The target is a DUF910 family protein from Bacillales, possibly a single domain of it: MKINSIYDIRQLLLRYHSVIYTRDPNADIILMEEELAMLKEAGLLEAKDYYACKLVLQAEQRRLEQNDQG

The starting binder is an antibody Fv, numbered sequentially along each chain: VH: QVQLVQSGAEVKKPGASVKVSCKASGYDFTSAAINWVRQAPGQGLEWMGWIFLYYRKTNYAQKVQGRVTMTADTSTSTAYMDLRSLRSDDTAVYYCARRDIRSEISAFDVWGQGTTVTVSS VL: DIVMTQTPLSLSVTPGQPASISCKSSQSLLDLEGITYLYWYLQKPGQPPQLLIYKASNRASGVPDRFSGSGSGTDFTLKISRVEAEDVGIYYCMQLLKLPYTFGQGTKVEIK

Here is the predicted structure of the unmutated complex.
């Protein structure tokens, strides 16, 4: 599975009937991370894919922090 | 308090089916998985599969794949395990067990009392 | 599948003496975040299994402090510092890292 973007994470979550879009991108990141952690814990998401998702979420979080400072 | 209460003992002939129920109480039924584990007489524990209502997913152990269906009824908070084409080596006590993956513990923390299924000709 | 191997398979203990049970997994049970998915259960005669230890070393609620779990990677140990009559039963290790979830063969502990 190739995970390079928030879009890829949303497509992954849709496979598990999870739609996360709250109009607050910071809240969306928090909710996505929680859902991904549960999928990993349930054995539905391989550890390597979970780690790739976390890196994408961390990068997006930093991008949003820079925008808030701007 | 969290409880899982299972249906009573069953005696079946080879080739028949059995449906074991597991009624949950004391927690949000859809928020945790129900796992099924069996134990043949004098033997160890064998995981059979789970149903995870939140994700609308099931997963079955390969040994019973094709013969088992795990379902649930949210209106009665009851999980079911339907095992078909029974063989004598399906004779076992069948347990349901809860796993709440959101908990720090994330274990099979609450178990039903077990349901004895005997398959004999 | 991750194979879980327990030793010994049977243990007869004088009351008040310690007991030690080994569990070895065929693959590491440590995830990338440093969590070890190894669990210990006790099945007392006529009862369903009950959780003793979660994530290798943490006692579940209500479990006496005479029970302790240790180990990492593939080698794990359950210790009972002073075996009591109520500790009789079959002890199982279990992994929850990868599907299918698997148990050790069990270790029967009895009082002599």
């Amino acid at each position: 599975m190739k995970i390079n973007s928030i879009y890829d994470i949303r497509q992954l979550l849709l496979r598990y009937h999870s739609v996360i879009y709250t109009r607050d991108p910071n809240a969306d990141i928090i909710l996505m991370e929680e859902e991904l952690a549960m999928l990993k814990e349930a054995g539905l998401l391989e550890a390597k894919d979970y780690y790739a998702c976390k890196l994408v979420l961390q990068a997006e979080q930093r991008r949003l922090e820079q925008n808030d400072q701007g | 308090q969290v409880q899982l209460v299972q249906s009573g003992a069953e005696v079946k002939k080879p080739g028949a089916s059995v449906k074991v129920s597991c009624k949950a109480s004391g927690y949000d039924f859809t928020s945790a998985a129900i796992n099924w584990v069996r134990q043949a007489p004098g033997q160890g524990l064998e995981w059979m599969g789970w149903i995870f209502l939140y994700y609308r997913k099931t997963n079955y152990a390969q040994k019973v794949q094709g013969r088992v269906t795990m379902t649930a009824d949210t209106s009665t908070s009851t999980a079911y395990m339907d095992l078909r084409s029974l063989r004598s080596d399906d004779t076992a006590v069948y347990y349901c067990a809860r796993r709440d993956i959101r908990s720090e513990i994330s274990a099979f923390d609450v178990w039903g009392q077990g349901t004895t299924v005997t398959v004999s000709s | 599948d991750i194979v879980m191997t327990q030793t010994p398979l049977s243990l007869s203990v004088t009351p008040g003496q310690p007991a030690s049970i080994s569990c070895k997994s065929s693959q590491s049970l440590l995830d990338l975040e440093g969590i070890t998915y190894l669990y210990w259960y006790l099945q007392k005669p006529g009862q369903p299994p009950q959780l003793l230890i979660y994530k290798a070393s943490n006692r579940a609620s209500g479990v006496p402090d005479r029970f302790s779990g240790s180990g990492s990677g593939t080698d794990f140990t359950l210790k009972i510092s002073r075996v009591e009559a109520e500790d009789v039963g079959i002890y199982y290790c279990m992994q929850l890292l990868k599907l299918p979830y698997t148990f050790g063969q069990g270790t029967k502990v009895e009082i002599k």

The site on the target is mostly helical. It mixes nonpolar M38, L39, A42 and L44 with charged E35, K40, E41 and K54, and also takes in Y16 and H17. All structures and binding effects described here are computed, and none has been measured.

## Trial 1: Neighboring tyrosines

Heavy-chain Y54 grazes target E35, while heavy-chain Y55 rests against target E35, L39 and L44. What do Y54K and Y55F do together?

Prediction: Predicted binding is essentially unchanged, so the starting design remains the baseline. The lysine forms a salt bridge with target E35, and the phenylalanine adds contacts with target Y16 and M38. Hydrogen bonds to target H17 and Y50 disappear elsewhere, perhaps offsetting these gains.

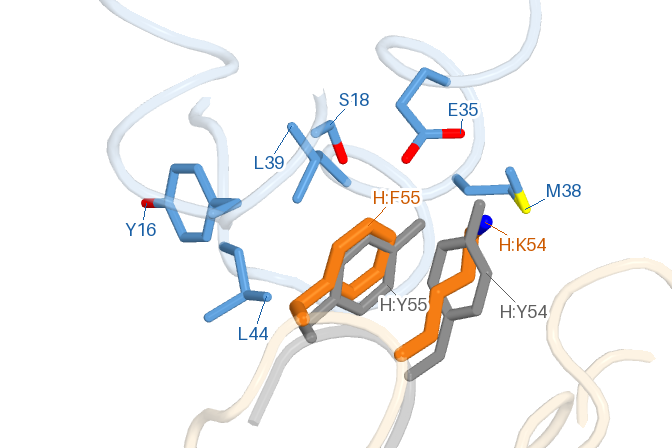
Heavy-chain Y54K and Y55F near target Y16, E35, M38 and L39, with old side chains gray, new ones orange and target residues blue. Throughout, dashed lines are the polar contacts of just the one model drawn; the description keeps to bonds found in a majority of the models.

## Trial 2: Serine to asparagine

Heavy-chain S106 hydrogen-bonds to target E41. How does S106N, another hydrogen-bond donor, compare?

Prediction: Predicted affinity is lower, and no reliable bound arrangement emerges. The larger amide may not fit where the small hydroxyl does.

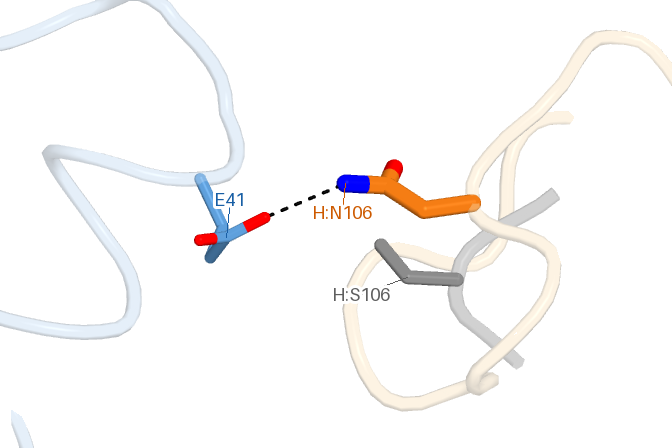
Heavy-chain S106N beside target E41.

## Trial 3: Tyrosine to aspartate

Light-chain Y37 hydrogen-bonds to target K40 and E41 and lies against the latter. What follows from Y37D?

Prediction: The substitution is predicted to be harmful, leaving the binder's placement uncertain. Aspartate is probably too short to keep those bonds, and its charge may repel target E41.

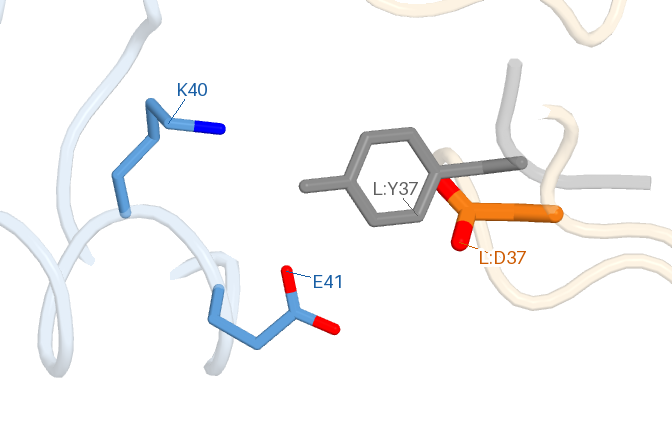
Light-chain Y37D with target K40 and E41.

## Trial 4: Two CDR-H2 positions

Heavy-chain W50 touches target L44, and heavy-chain R56 hydrogen-bonds to target H17. What happens with W50L and R56K?

Prediction: Predicted binding is reduced, with no dependable model of the complex. Keeping hydrophobicity and charge seems insufficient when shapes change, although either substitution could be responsible.

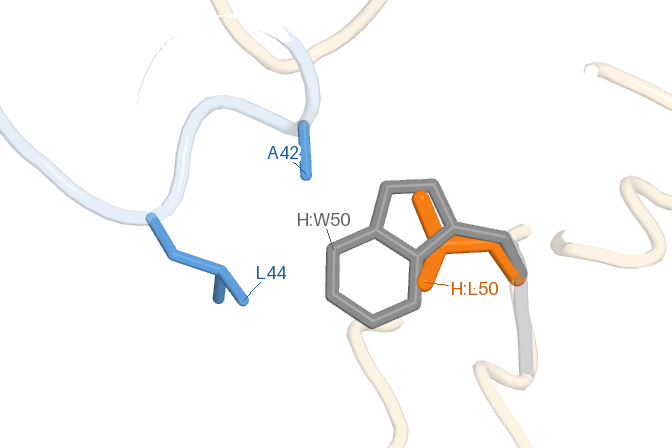
Heavy-chain W50L, overlaid on the baseline pose near target A42 and L44.

## Trial 5: Exchanging aromatics

Heavy-chain F52 sits against target A42, whose backbone hydrogen-bonds to light-chain Y101. What comes of heavy-chain F52Y with light-chain Y101W?

Prediction: Predicted affinity is higher, and the pair enters the baseline. The tryptophan trades the hydrogen bond for packing against target A42, which the new tyrosine only brushes. The backbone of light-chain L32 gains a hydrogen bond to target Y51, while heavy-chain R56 loses its bond to target H17. The broader ring may cover the alanine better, but neither substitution is tested alone.

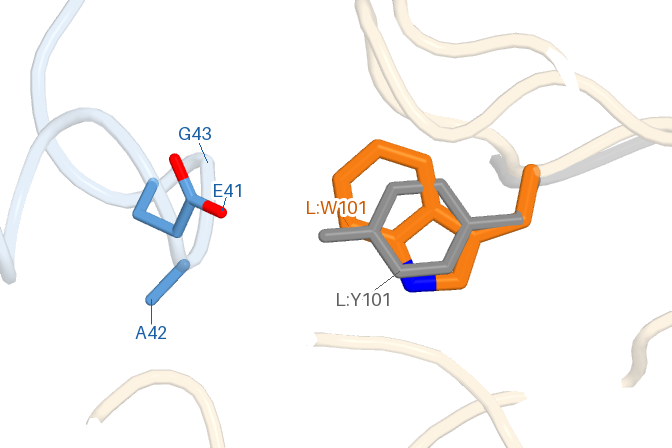
Light-chain Y101W beside target E41, A42 and G43.

## Trial 6: Isoleucine to threonine

Light-chain I35, in CDR-L1, has no consistent contact with the target. Does I35T matter?

Prediction: It is predicted to be harmless, but is not kept. Threonine makes no lasting contact either, which probably explains the tolerance.

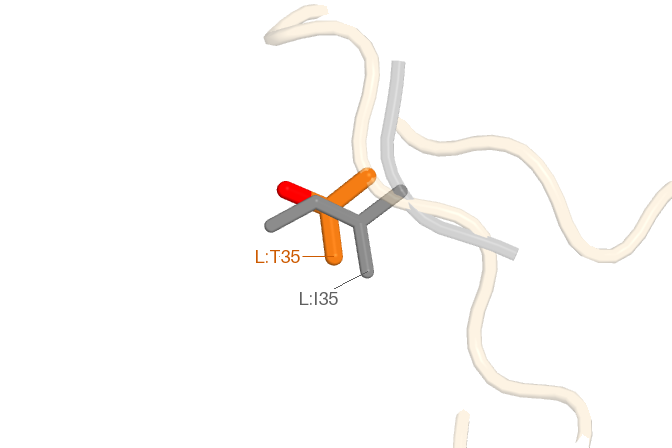
Light-chain I35T, with no target residue close enough to show.

## Trial 7: Arginine to glutamine

Heavy-chain R99, in CDR-H3, forms a salt bridge with target E41 and hydrogen-bonds to its backbone. What does R99Q do?

Prediction: Predicted affinity is far lower, and the binder cannot be placed with confidence. Shorter and neutral, glutamine presumably leaves the glutamate without its charge partner.

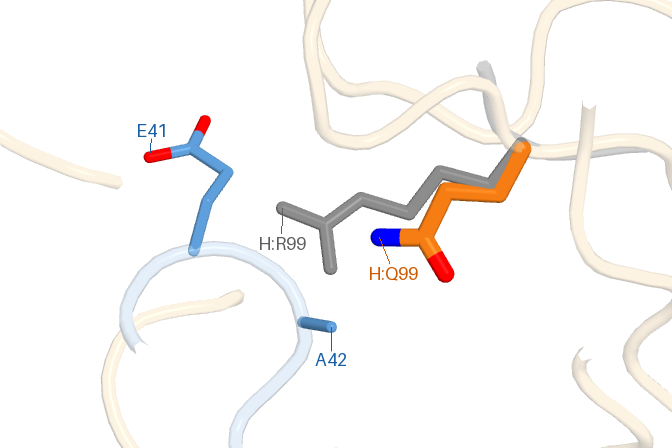
Heavy-chain R99Q, overlaid on the baseline pose near target E41 and A42.

## Trial 8: Lysine to glutamine

Heavy-chain K57 lies against target Y16 and L44. How does K57Q fare?

Prediction: This substitution is predicted to be helpful and joins the baseline. Glutamine touches the same residues, though the light-chain bond to target Y51 is lost. The lysine had no salt bridge to the target, so a neutral side chain may be easier to bury against this largely nonpolar patch.

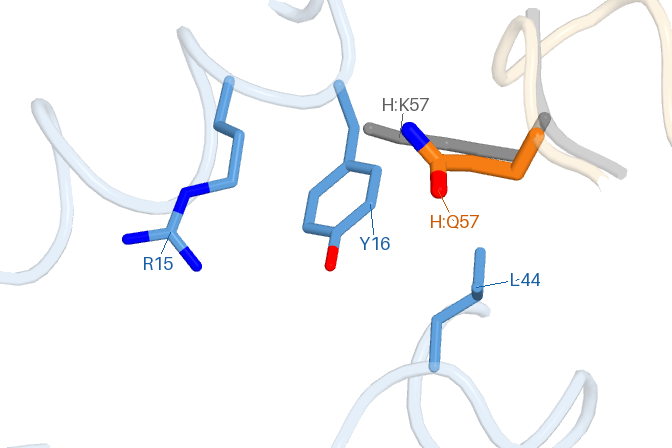
Heavy-chain K57Q near target R15, Y16 and L44.

## Trial 9: Lysine and aspartate

Heavy-chain R56 touches target H17, and heavy-chain S106 still bonds to target E41. What about R56K with S106D?

Prediction: Predicted binding is greatly reduced, and no trustworthy pose is found. Repulsion between the aspartate and target E41 is a plausible cause, though the lysine may contribute.

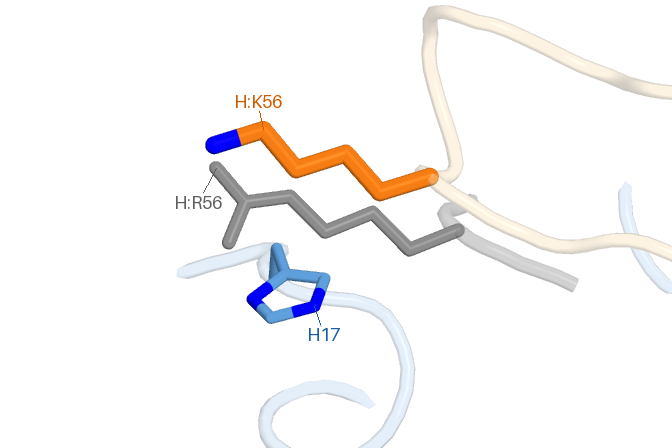
Heavy-chain R56K beside target H17.

## Trial 10: Phenylalanine and proline

Heavy-chain Y55 now contacts target Y16, L39 and L44 and hydrogen-bonds to E35. Heavy-chain I101 covers target M38, E41 and A42. Where do Y55F and I101P lead?

Prediction: Predicted binding is improved, and both are carried forward. Phenylalanine loses the hydrogen bond but reaches target M38, while proline touches only target E41. Heavy-chain Y54 gains a hydrogen bond to target E35 as heavy-chain R102 loses a salt bridge to it. Phenylalanine may suit the nonpolar patch, and proline may stiffen CDR-H3.

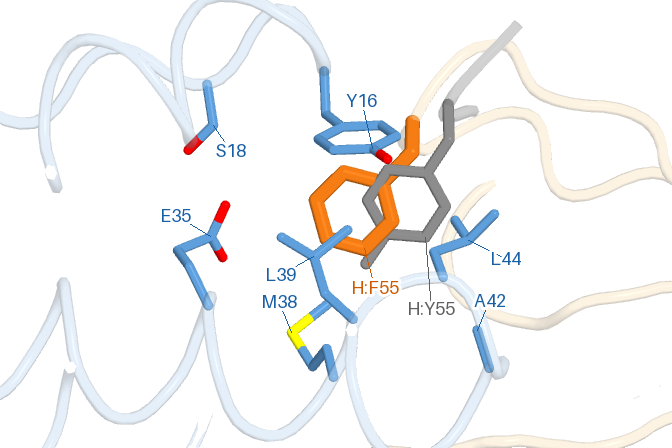
Heavy-chain Y55F among target Y16, E35, M38, L39 and L44.

## Trial 11: Tyrosine and glycine

Heavy-chain F55 nestles among target Y16, M38, L39 and L44, while heavy-chain R56 meets target H17. What is the effect of F55Y plus R56G?

Prediction: The pair is predicted to be very harmful, and the bound geometry is unresolved. Glycine removes a contacting side chain and may loosen CDR-H2, while the added hydroxyl may be costly to bury.

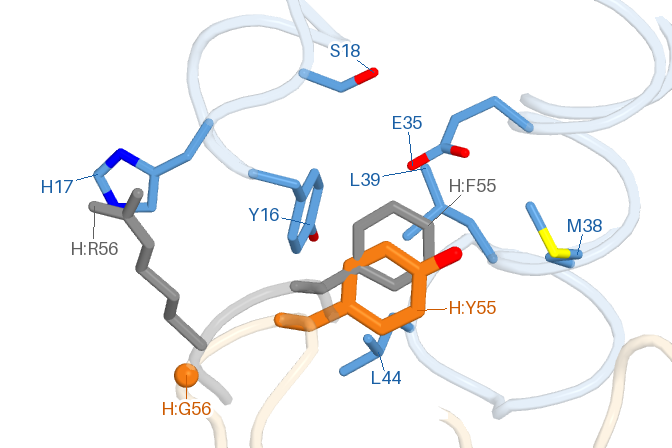
Heavy-chain F55Y and R56G near target Y16, H17, E35 and L39.

## Trial 12: Position 101 in each chain

Heavy-chain P101 touches target E41, and light-chain W101 rests on target A42. How do heavy-chain P101V and light-chain W101Y compare?

Prediction: Predicted affinity is lower. Yet valine reaches target M38, E41 and A42, and tyrosine regains its bond to the target A42 backbone. The contacts alone do not explain this result.

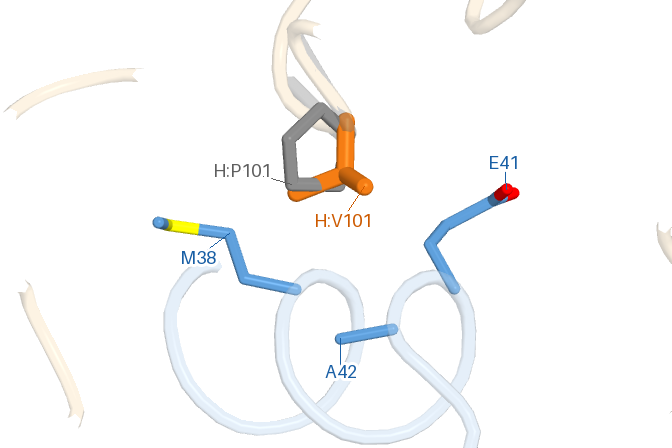
Heavy-chain P101V with target M38, E41 and A42.

## Trial 13: Aspartate to asparagine

Heavy-chain D28 makes no persistent target contact. What does removing its charge with D28N do?

Prediction: Predicted binding is about unchanged, and the baseline stands. Asparagine also stays out of contact, suggesting that this charge matters little.

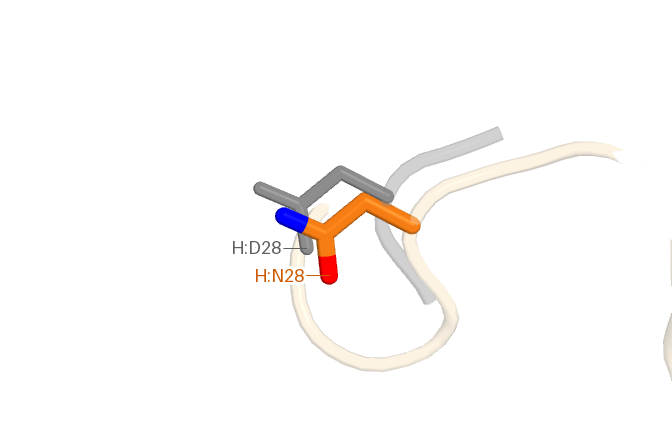
Heavy-chain D28N, with no target residue near enough to draw.

## Trial 14: Two CDR-H1 positions

Neither heavy-chain T30 nor A33 steadily touches the target. What should we expect from T30I and A33L?

Prediction: Predicted affinity is much higher, making this the baseline. The leucine reaches target A42, while the isoleucine remains out of contact. Heavy-chain W50 gains a hydrogen bond to the target A42 backbone, and heavy-chain F55 meets target E35. Leucine plausibly fills a gap, though its share is not isolated.

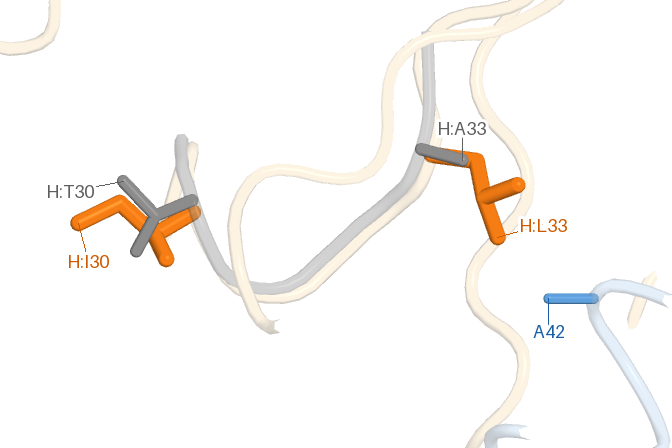
Heavy-chain T30I and A33L, shown with target A42.

## Trial 15: Adding a hydroxyl

Heavy-chain F55 contacts target Y16, E35, M38 and L39. What does F55Y do alone?

Prediction: It is predicted to be harmful. Tyrosine keeps those contacts and even hydrogen-bonds to the side chain and backbone of target E35. Those bonds may not repay the cost of stripping water from the hydroxyl.

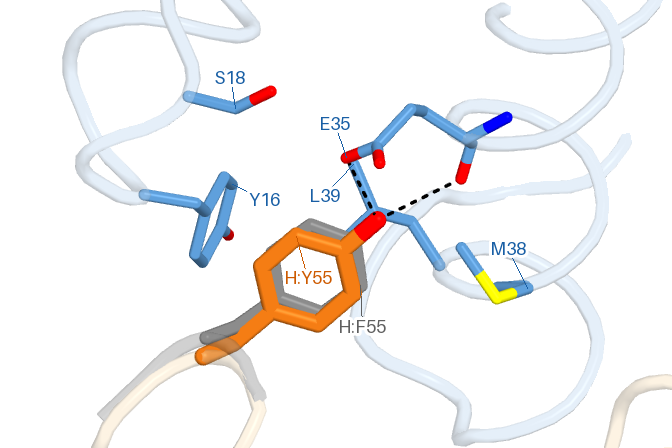
Heavy-chain F55Y among target Y16, E35, M38 and L39.

## Trial 16: Glycine and isoleucine

Heavy-chain R56 leans on target H17, and heavy-chain S106 bonds to target E41. How do R56G and S106I fare together?

Prediction: Predicted binding is reduced. Glycine loses touch with target H17, and isoleucine meets target E41 without a hydrogen bond. Either loss could outweigh a new contact between heavy-chain P101 and target M38.

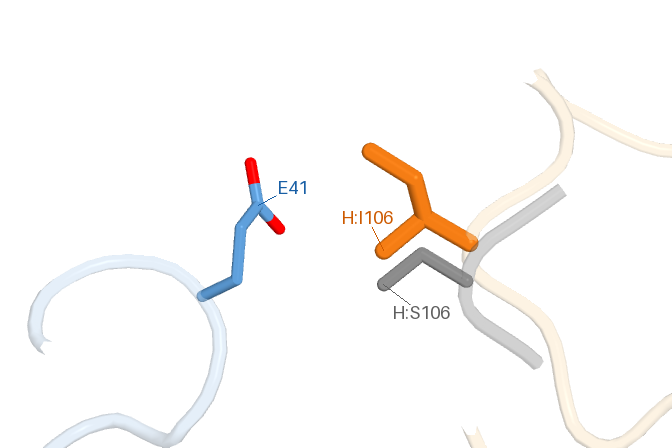
Heavy-chain S106I beside target E41.

## Trial 17: Moving a ring

Heavy-chain Y54 hydrogen-bonds to target E35 and presses against it and M38, while heavy-chain R56 contacts target H17. What results from Y54N with R56Y?

Prediction: With this pair, predicted affinity is lower. The new tyrosine preserves contact with target H17, but asparagine only skims target E35 and M38. Losing the ring's reach is a likely cause, though the arginine's removal may also count.

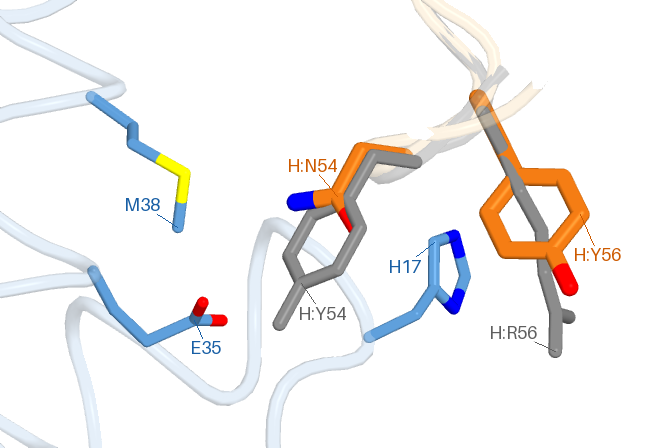
Heavy-chain Y54N and R56Y with target H17, E35 and M38.

## What the target wants

The best design comes from trial 14, with predicted binding far improved over the start. It carries heavy-chain T30I, A33L, F52Y, Y55F, K57Q and I101P, plus light-chain Y101W.

Its sequence is: VH: QVQLVQSGAEVKKPGASVKVSCKASGYDFISALINWVRQAPGQGLEWMGWIYLYFRQTNYAQKVQGRVTMTADTSTSTAYMDLRSLRSDDTAVYYCARRDPRSEISAFDVWGQGTTVTVSS VL: DIVMTQTPLSLSVTPGQPASISCKSSQSLLDLEGITYLYWYLQKPGQPPQLLIYKASNRASGVPDRFSGSGSGTDFTLKISRVEAEDVGIYYCMQLLKLPWTFGQGTKVEIK

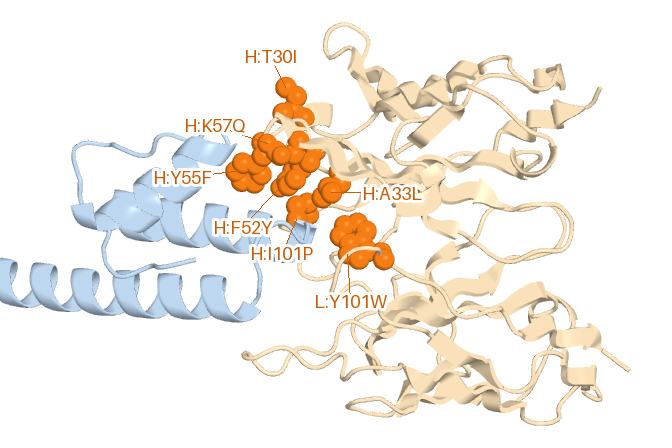
The final complex, with the target pale blue, the binder pale orange and side chains that differ from the start as orange spheres.

The predictions favor surrounding target E41 with a positive charge at heavy-chain R99, a small hydroxyl at heavy-chain S106 and a longer-reaching one at light-chain Y37. Light-chain D31 and E33 pair with target K40 and K54, though neither is varied.

Around target A42, they favor bulky hydrophobic cover from heavy-chain L33 and W50 and light-chain W101, with heavy-chain P101 against neighboring target E41. That evidence comes entirely from paired substitutions. Along target Y16, M38, L39 and L44, single substitutions support a nonpolar ring at heavy-chain F55 and a neutral side chain at heavy-chain Q57.

They argue against placing acids near target E41 or removing its charge partner and, less certainly, against replacing heavy-chain Y54 or R56. They also discourage a hydroxyl on heavy-chain F55, where extra hydrogen bonds come with lower predicted affinity.